The target is a PqqD family protein from Clostridiaceae.

Target sequence: MEVFSMVRNVYKRNILYRIRKLDNRNILFGPSHCLELNELALLIWNNLNGENNTEYLINLIQSQYEEIDKETIEKDILDFIEGLADKNIINACV

Starting binder, an 86-residue minibinder: QNNSAFKDLDISKKAKEIGGLLGIADAKEDLKEAKENGGSEEEIKELEEQLEAAEKEMKKTPAYKEYVEKGLTFKDLAKIFKKLIQ

The predicted pose of the binder on its target:
Amino acid sequence: MEVFSMVRNVYKRNILYRIRKLDNRNILFGPSHCLELNELALLIWNNLNGENNTEYLINLIQSQYEEIDKETIEKDILDFIEGLADKNIINACV
Amino acid sequence: QNNSAFKDLDISKKAKEIGGLLGIADAKEDLKEAKENGGSEEEIKELEEQLEAAEKEMKKTPAYKEYVEKGLTFKDLAKIFKKLIQ
Repeated sequence: MEVFSMVRNVYKRNILYRIRKLDNRNILFGPSHCLELNELALLIWNNLNGENNTEYLINLIQSQYEEIDKETIEKDILDFIEGLADKNIINACV
Repeated sequence: QNNSAFKDLDISKKAKEIGGLLGIADAKEDLKEAKENGGSEEEIKELEEQLEAAEKEMKKTPAYKEYVEKGLTFKDLAKIFKKLIQ
């Protein structure tokens, strides 16, 4: 997967995966996977709505973490999105 | 998987299966609402296809046989799931 393709990709949540807050833990669950998300991941999840490309998400997070360099934020977000896509928890929009 | 944004929960296969059953139950309510409110035919078809495939696979699981076939409700499954992921 090429980095420039991924940055312009728009992703949408798989409708079979749900979030519940259980004992102050953000639990993402569905047919094959169960993940605990931190607050940053939850923010990203809520914006994976089929309308926002990955560059938009990186800039959104950067605006809230100005002290962290963009390359670090970009890597963390791309790794997170790739992880969800590999699990079929989100899908690339065409 | 060790990602700073998320953590795969090291929970039993049974707990994962129950989570899947809850996800299907939630999506079935979304399907019902879409049909009642005149949702997109394309969206409804996609949801029906995904649910059919997911439900077919989940019906093969021990959790389906242990809980759903014995008549446990969505609320019952949610309580069990919460205990299993503690």

All structures and binding outcomes here are computed predictions, and none has been measured experimentally.

The first trial changes alanine 27 to serine in the binder's first helix, and predicted binding is essentially unchanged. Ala27 only grazes the target's Ile15, Leu16 and Arg18, whereas serine forms a hydrogen bond to the Ile15 backbone. The bond may merely repay the cost of taking a hydroxyl out of water. The starting design remains the template, the best design so far, on which each trial is built.

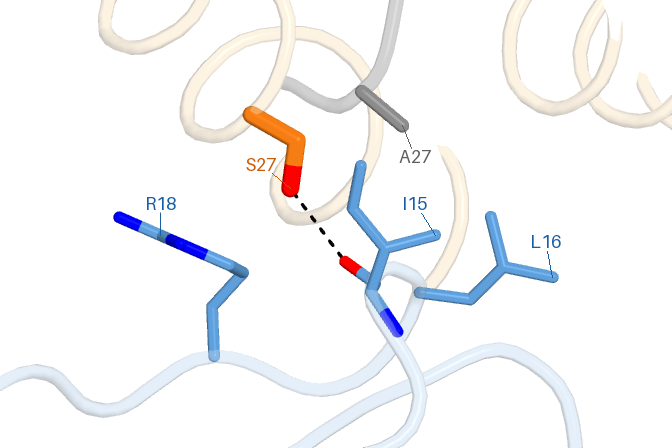
Alanine 27 to serine beside the target's Ile15, Leu16 and Arg18, with the old side chain gray, the new one orange and target residues blue. Here and below, any dashes link polar atoms that lie close in one sampled model; a bond that most other predictions lack is treated as absent in the text.

Changing lysine 82 to methionine, in the fourth helix, gives a design expected to bind about as well as the template. Lys82 lies against the target's Leu22 and forms a salt bridge with its Asp23. Methionine touches both without a charge, suggesting that the bridge is dispensable. The template keeps lysine.

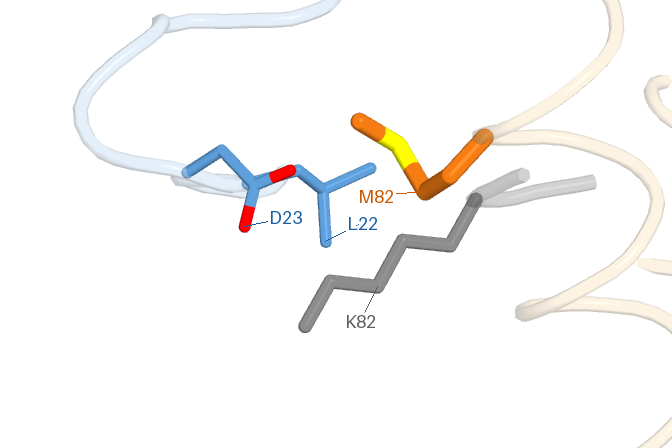
Lysine 82 to methionine, with the target's Leu22 and Asp23.

With isoleucine 85 to serine, in the same helix, the design is expected to be a weaker binder. Ile85 rests on the target's Ile27 and makes a backbone hydrogen bond with its Arg25, while serine only brushes Arg25. A small polar side chain probably cannot cover this nonpolar spot, and isoleucine stays.

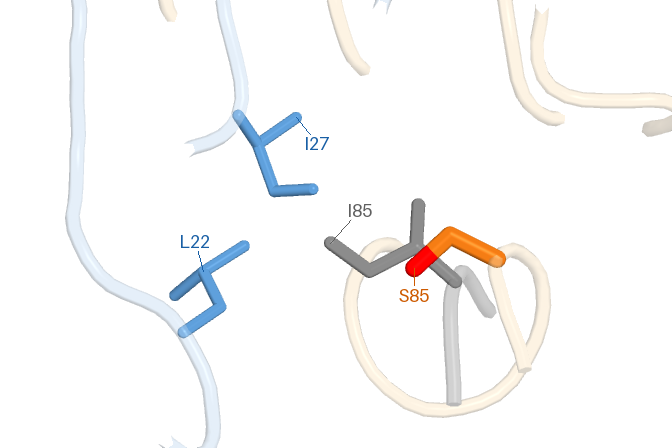
Isoleucine 85 to serine, with the target's Leu22 and Ile27.

The next trial pairs lysine 7 to tyrosine with aspartate 8 to isoleucine in the binder's strand, and a weaker binder is expected. Tyr7 leans on the target's Glu36 but lacks the backbone hydrogen bond that Lys7 makes there. Ile8 gives up aspartate's contact with the target's Leu35 and its salt bridge to Lys87. The binder's Ala5 and Phe6 also lose contacts, so the strand pairing seems to loosen, though either change could be responsible. Neither is kept.

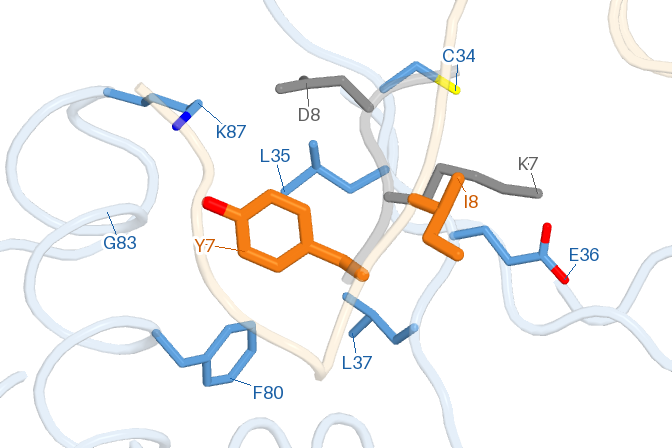
Lysine 7 to tyrosine and aspartate 8 to isoleucine, with the target's Cys34, Leu35, Glu36, Leu37, Phe80, Gly83 and Lys87.

Alanine 78 to arginine together with lysine 82 to leucine, both in the fourth helix, is also expected to make a weaker binder. Ala78 hardly reaches the target's Arg20, but arginine brings a positive charge close to it. Leu82 loses lysine's contacts with the target's Leu22 and Asp23. Since methionine is tolerated at position 82, repulsion is a plausible cause, but leucine's lost packing may matter too. The pair is dropped.

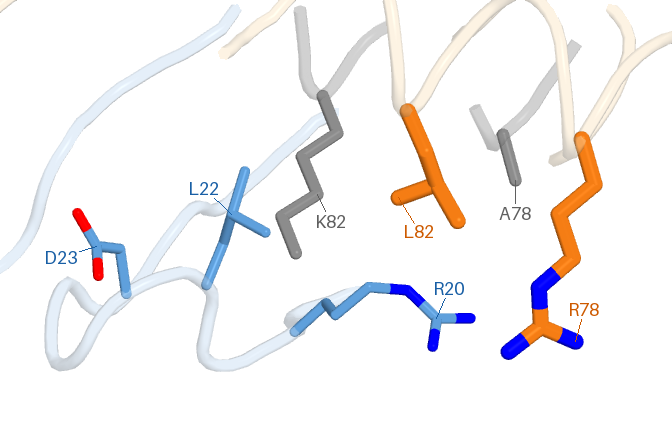
Alanine 78 to arginine and lysine 82 to leucine, with the target's Arg20, Leu22 and Asp23.

When phenylalanine 81 is changed to arginine, the expected result is a weaker binder. From the fourth helix, Phe81 covers a hydrophobic patch formed by the target's Leu22, Ile27 and Phe29. Arginine retains only Phe29 and sits near the like-charged Arg20. Lost packing and repulsion probably both count, and the template is unchanged.

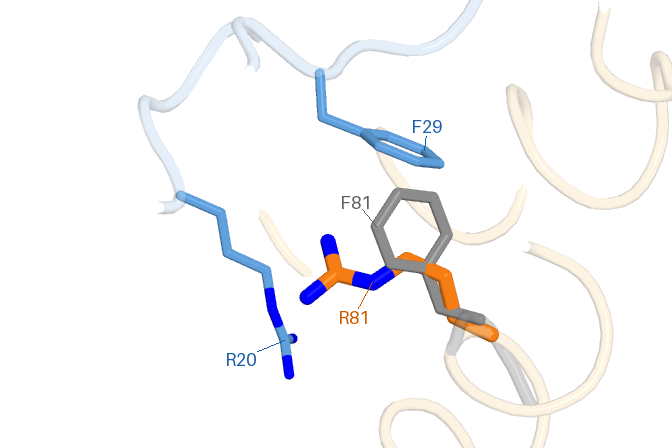
Phenylalanine 81 to arginine, with the target's Arg20 and Phe29 and the old binder overlaid on the new pose.

Phenylalanine 81 to leucine is likewise expected to give a weaker binder. Leucine carries no charge, yet it too reaches only the target's Phe29. Hydrophobicity alone thus appears insufficient, and the broad ring, which stays, seems necessary to span the patch.

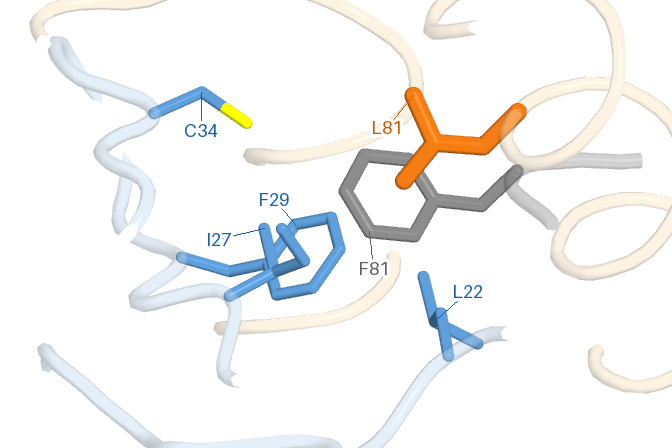
Phenylalanine 81 to leucine, with the target's Leu22, Ile27, Phe29 and Cys34.

Phenylalanine 74 to leucine, earlier in that helix, leaves expected binding about the same. Phe74 only skims the target's Arg20, and leucine makes no lasting contact, so there seems to be little to lose in this template. Phenylalanine is retained.

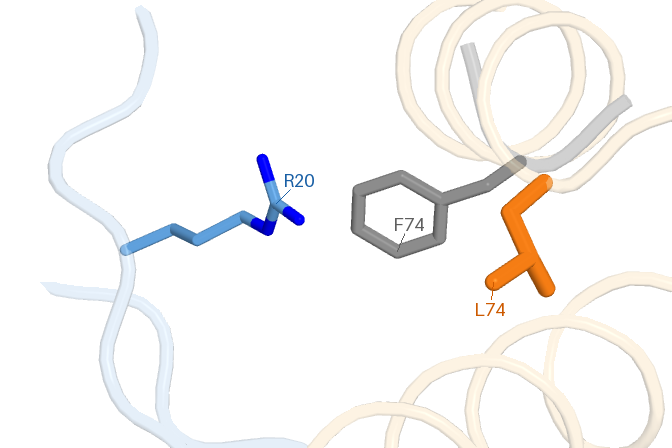
Phenylalanine 74 to leucine, with the target's Arg20.

Combining glycine 19 to isoleucine with leucine 22 to isoleucine, in the first helix, yields what is expected to be a far weaker binder. In the template, Gly19 lies just within reach of the target's Phe29 and Gly30, and the binder's Leu22 rests against Phe29. The variant cannot be placed reliably on the target, so its contacts offer no explanation. Crowding at position 19 is conceivable, but the changes are not tested separately, and both are discarded.

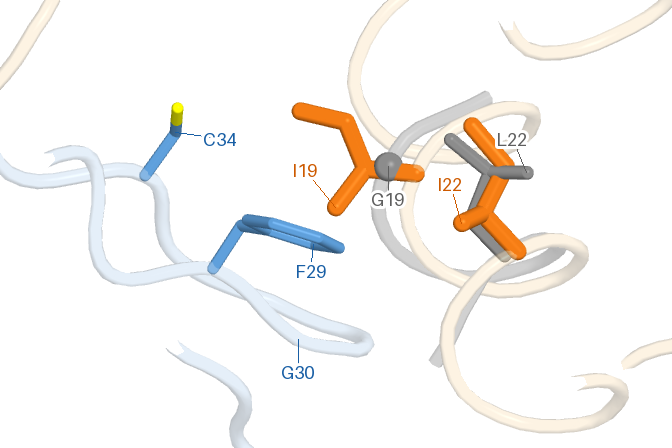
Glycine 19 to isoleucine and leucine 22 to isoleucine, with the target's Phe29, Gly30 and Cys34.

With glycine 23 to alanine, also in the first helix, the design is expected to be a stronger binder. Gly23 makes only glancing contact with the target's Leu16, Arg18 and Phe29, while alanine's methyl group settles against Arg18 and Phe29. It probably fills a nonpolar gap, and alanine also favors a helix more than glycine does. This design becomes the template.

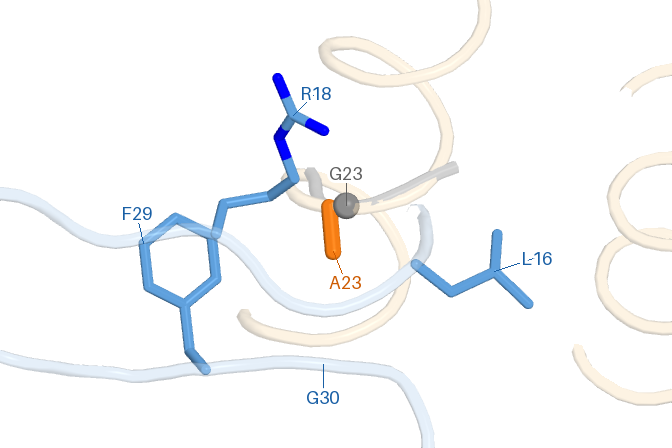
Glycine 23 to alanine, with the target's Leu16, Arg18, Phe29 and Gly30.

Next door, leucine 22 to methionine is expected to produce a stronger binder still. In the current template the binder's Leu22 scarcely meets the target's Phe29, whereas methionine lies against the ring. Its longer, unbranched chain may reach more easily. Other contacts shift as well, with the binder's Asp26 gaining a salt bridge to the target's Arg18 and Phe81 leaving Phe29. Met22 joins the template.

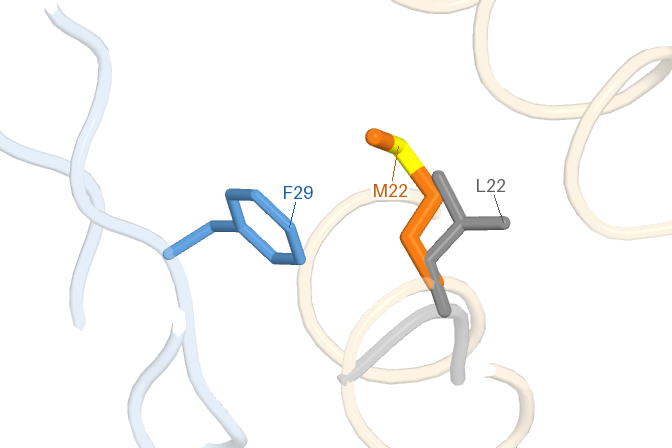
Leucine 22 to methionine, with the target's Phe29.

Leucine 9 to isoleucine, in the loop after the strand, makes little difference to expected binding. Isoleucine keeps the backbone hydrogen bond and packing with the target's Cys34 but loses leucine's contacts with Ile27 and Leu35. Those may be secondary, or offset by new contacts along the binder's first helix. Leucine stays.

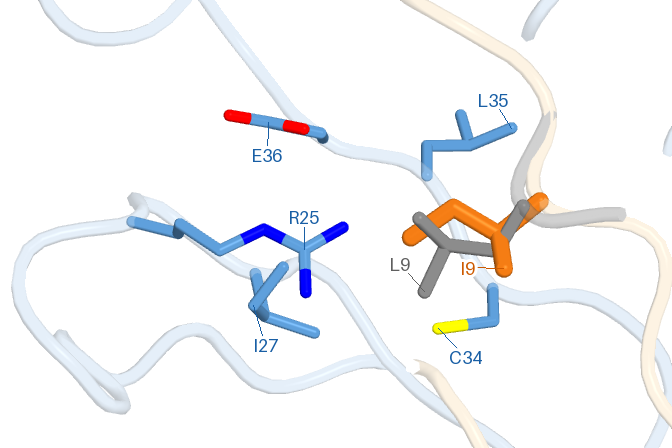
Leucine 9 to isoleucine, with the target's Arg25, Ile27, Cys34, Leu35 and Glu36.

Expected binding also holds level with aspartate 30 to glutamine in the first helix. A salt bridge to the target's Arg18 becomes a hydrogen bond, so a neutral polar partner appears adequate here. The template keeps aspartate.

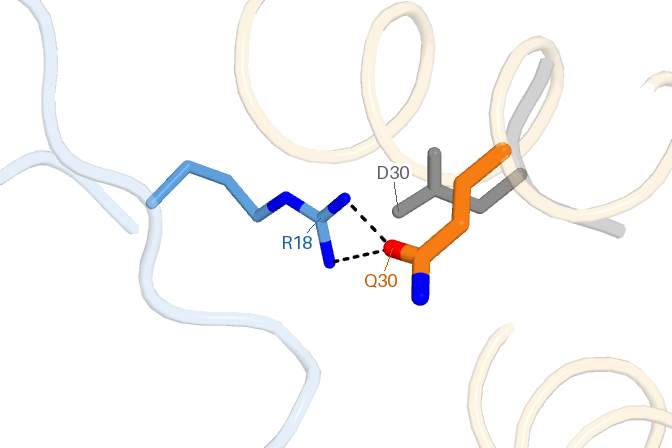
Aspartate 30 to glutamine, with the target's Arg18.

A trial of aspartate 26 to lysine in the first helix and glutamine 50 to tyrosine in the second is expected to give a far weaker binder. Asp26 forms salt bridges with the target's Arg18 and Arg20, and lysine loses both while setting a positive side chain against Arg20. Tyr50 keeps glutamine's contacts with the target's Ile15 and Leu16 and adds Arg18. Charge reversal is the likelier cause, although tyrosine's bulk could contribute. Neither change goes forward.

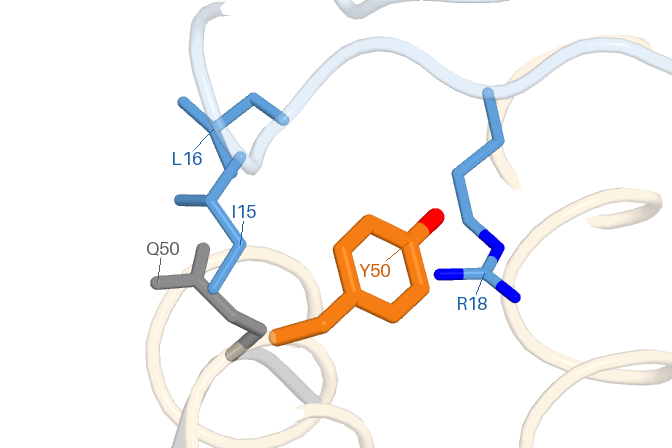
Glutamine 50 to tyrosine, with the target's Ile15, Leu16 and Arg18 and the old binder overlaid on the new pose.

Aspartate 10 to isoleucine, in the loop after the strand, combined with alanine 23 to isoleucine is expected to make a stronger binder. Neither residue at position 10 contacts the target consistently. Ala23 now touches the target's Phe29 and Gly30, and isoleucine extends this to Leu16, Tyr17 and Arg18. The binder's Asp30 also gains a salt bridge to the target's Arg20, and Gln50 a hydrogen bond to the Ile15 backbone. Fuller packing at position 23 is a reasonable explanation, though the trial does not isolate it. Both changes enter the template.

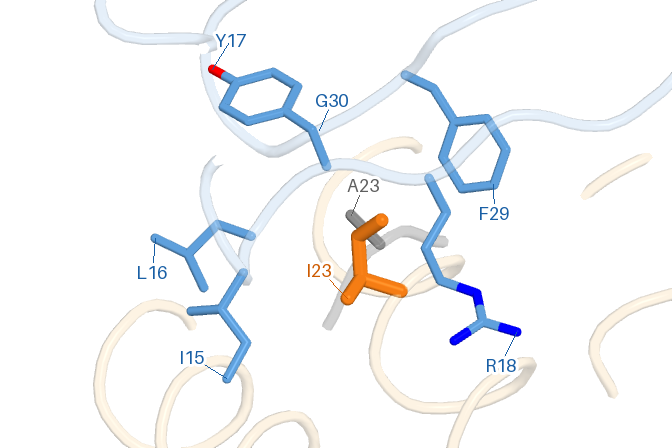
Alanine 23 to isoleucine, with the target's Ile15, Leu16, Tyr17, Arg18, Phe29 and Gly30.

After isoleucine 23 to glutamine, a far weaker binder is expected. Glutamine still touches the target's Leu16, Phe29 and Gly30, and even forms a hydrogen bond to the Leu16 backbone, but it loses Tyr17 and Arg18. One hydrogen bond probably cannot pay for burying an amide where nonpolar side chains fit well. Ile23 remains.

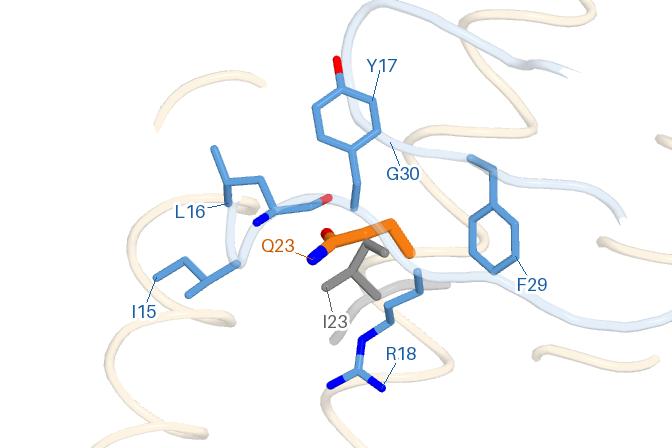
Isoleucine 23 to glutamine, with the target's Ile15, Leu16, Tyr17, Arg18, Phe29 and Gly30.

Changing lysine 7 to histidine along with phenylalanine 74 to glutamine is expected to leave a far weaker binder. His7 preserves the backbone bond to the target's Glu36 and adds another hydrogen bond and packing there. Phe74 by now lies against the target's Arg20 and Phe29, whereas glutamine only grazes Arg20, and the binder's Asp30 loses its bridge to that arginine. The ring may matter more than when leucine was tried, but histidine cannot be cleared, and both changes are dropped.

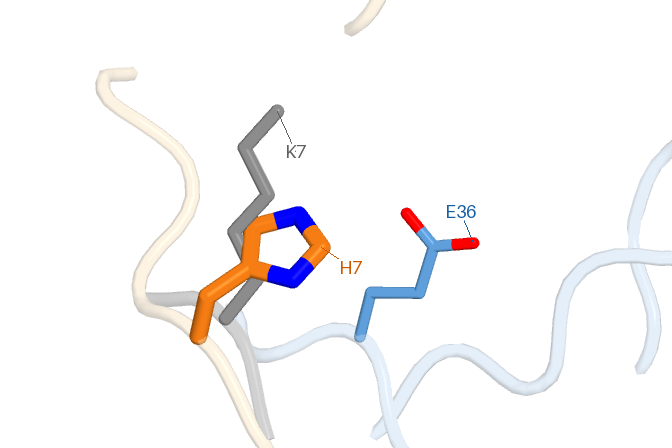
Lysine 7 to histidine, with the target's Glu36.

The best design overall carries aspartate 10 to isoleucine, leucine 22 to methionine and glycine 23 to isoleucine. It is expected to be a far stronger binder than the starting design, and its interface is modelled with confidence.

Final sequence: QNNSAFKDLIISKKAKEIGGLMIIADAKEDLKEAKENGGSEEEIKELEEQLEAAEKEMKKTPAYKEYVEKGLTFKDLAKIFKKLIQ

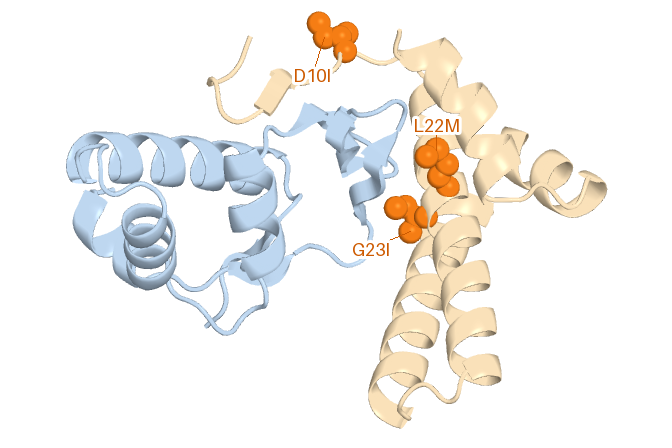
The whole final complex, with the target pale blue, the binder pale orange and the side chains that differ from the start as orange spheres.

The predictions favor nonpolar cover on and around the target's Phe29: isoleucine at binder position 23, methionine at 22, phenylalanine at 81, isoleucine at 85 and probably a hydrophobic residue at 74. They also favor an acidic residue at 26 and an acidic or neutral polar one at 30, facing the target's Arg18 and Arg20. Binder residues 5 to 9 appear best left paired with the target's backbone from Cys34 to Asn38, with Phe6 against its Leu35, Leu37 and Phe80, and Asp8 beside its Lys87. Positions 9, 27 and 82 allow some latitude. The models argue against polar side chains at 23 and 85, a smaller residue at 81 and, less certainly, positive charge near the target's Arg20 or bulk at position 19.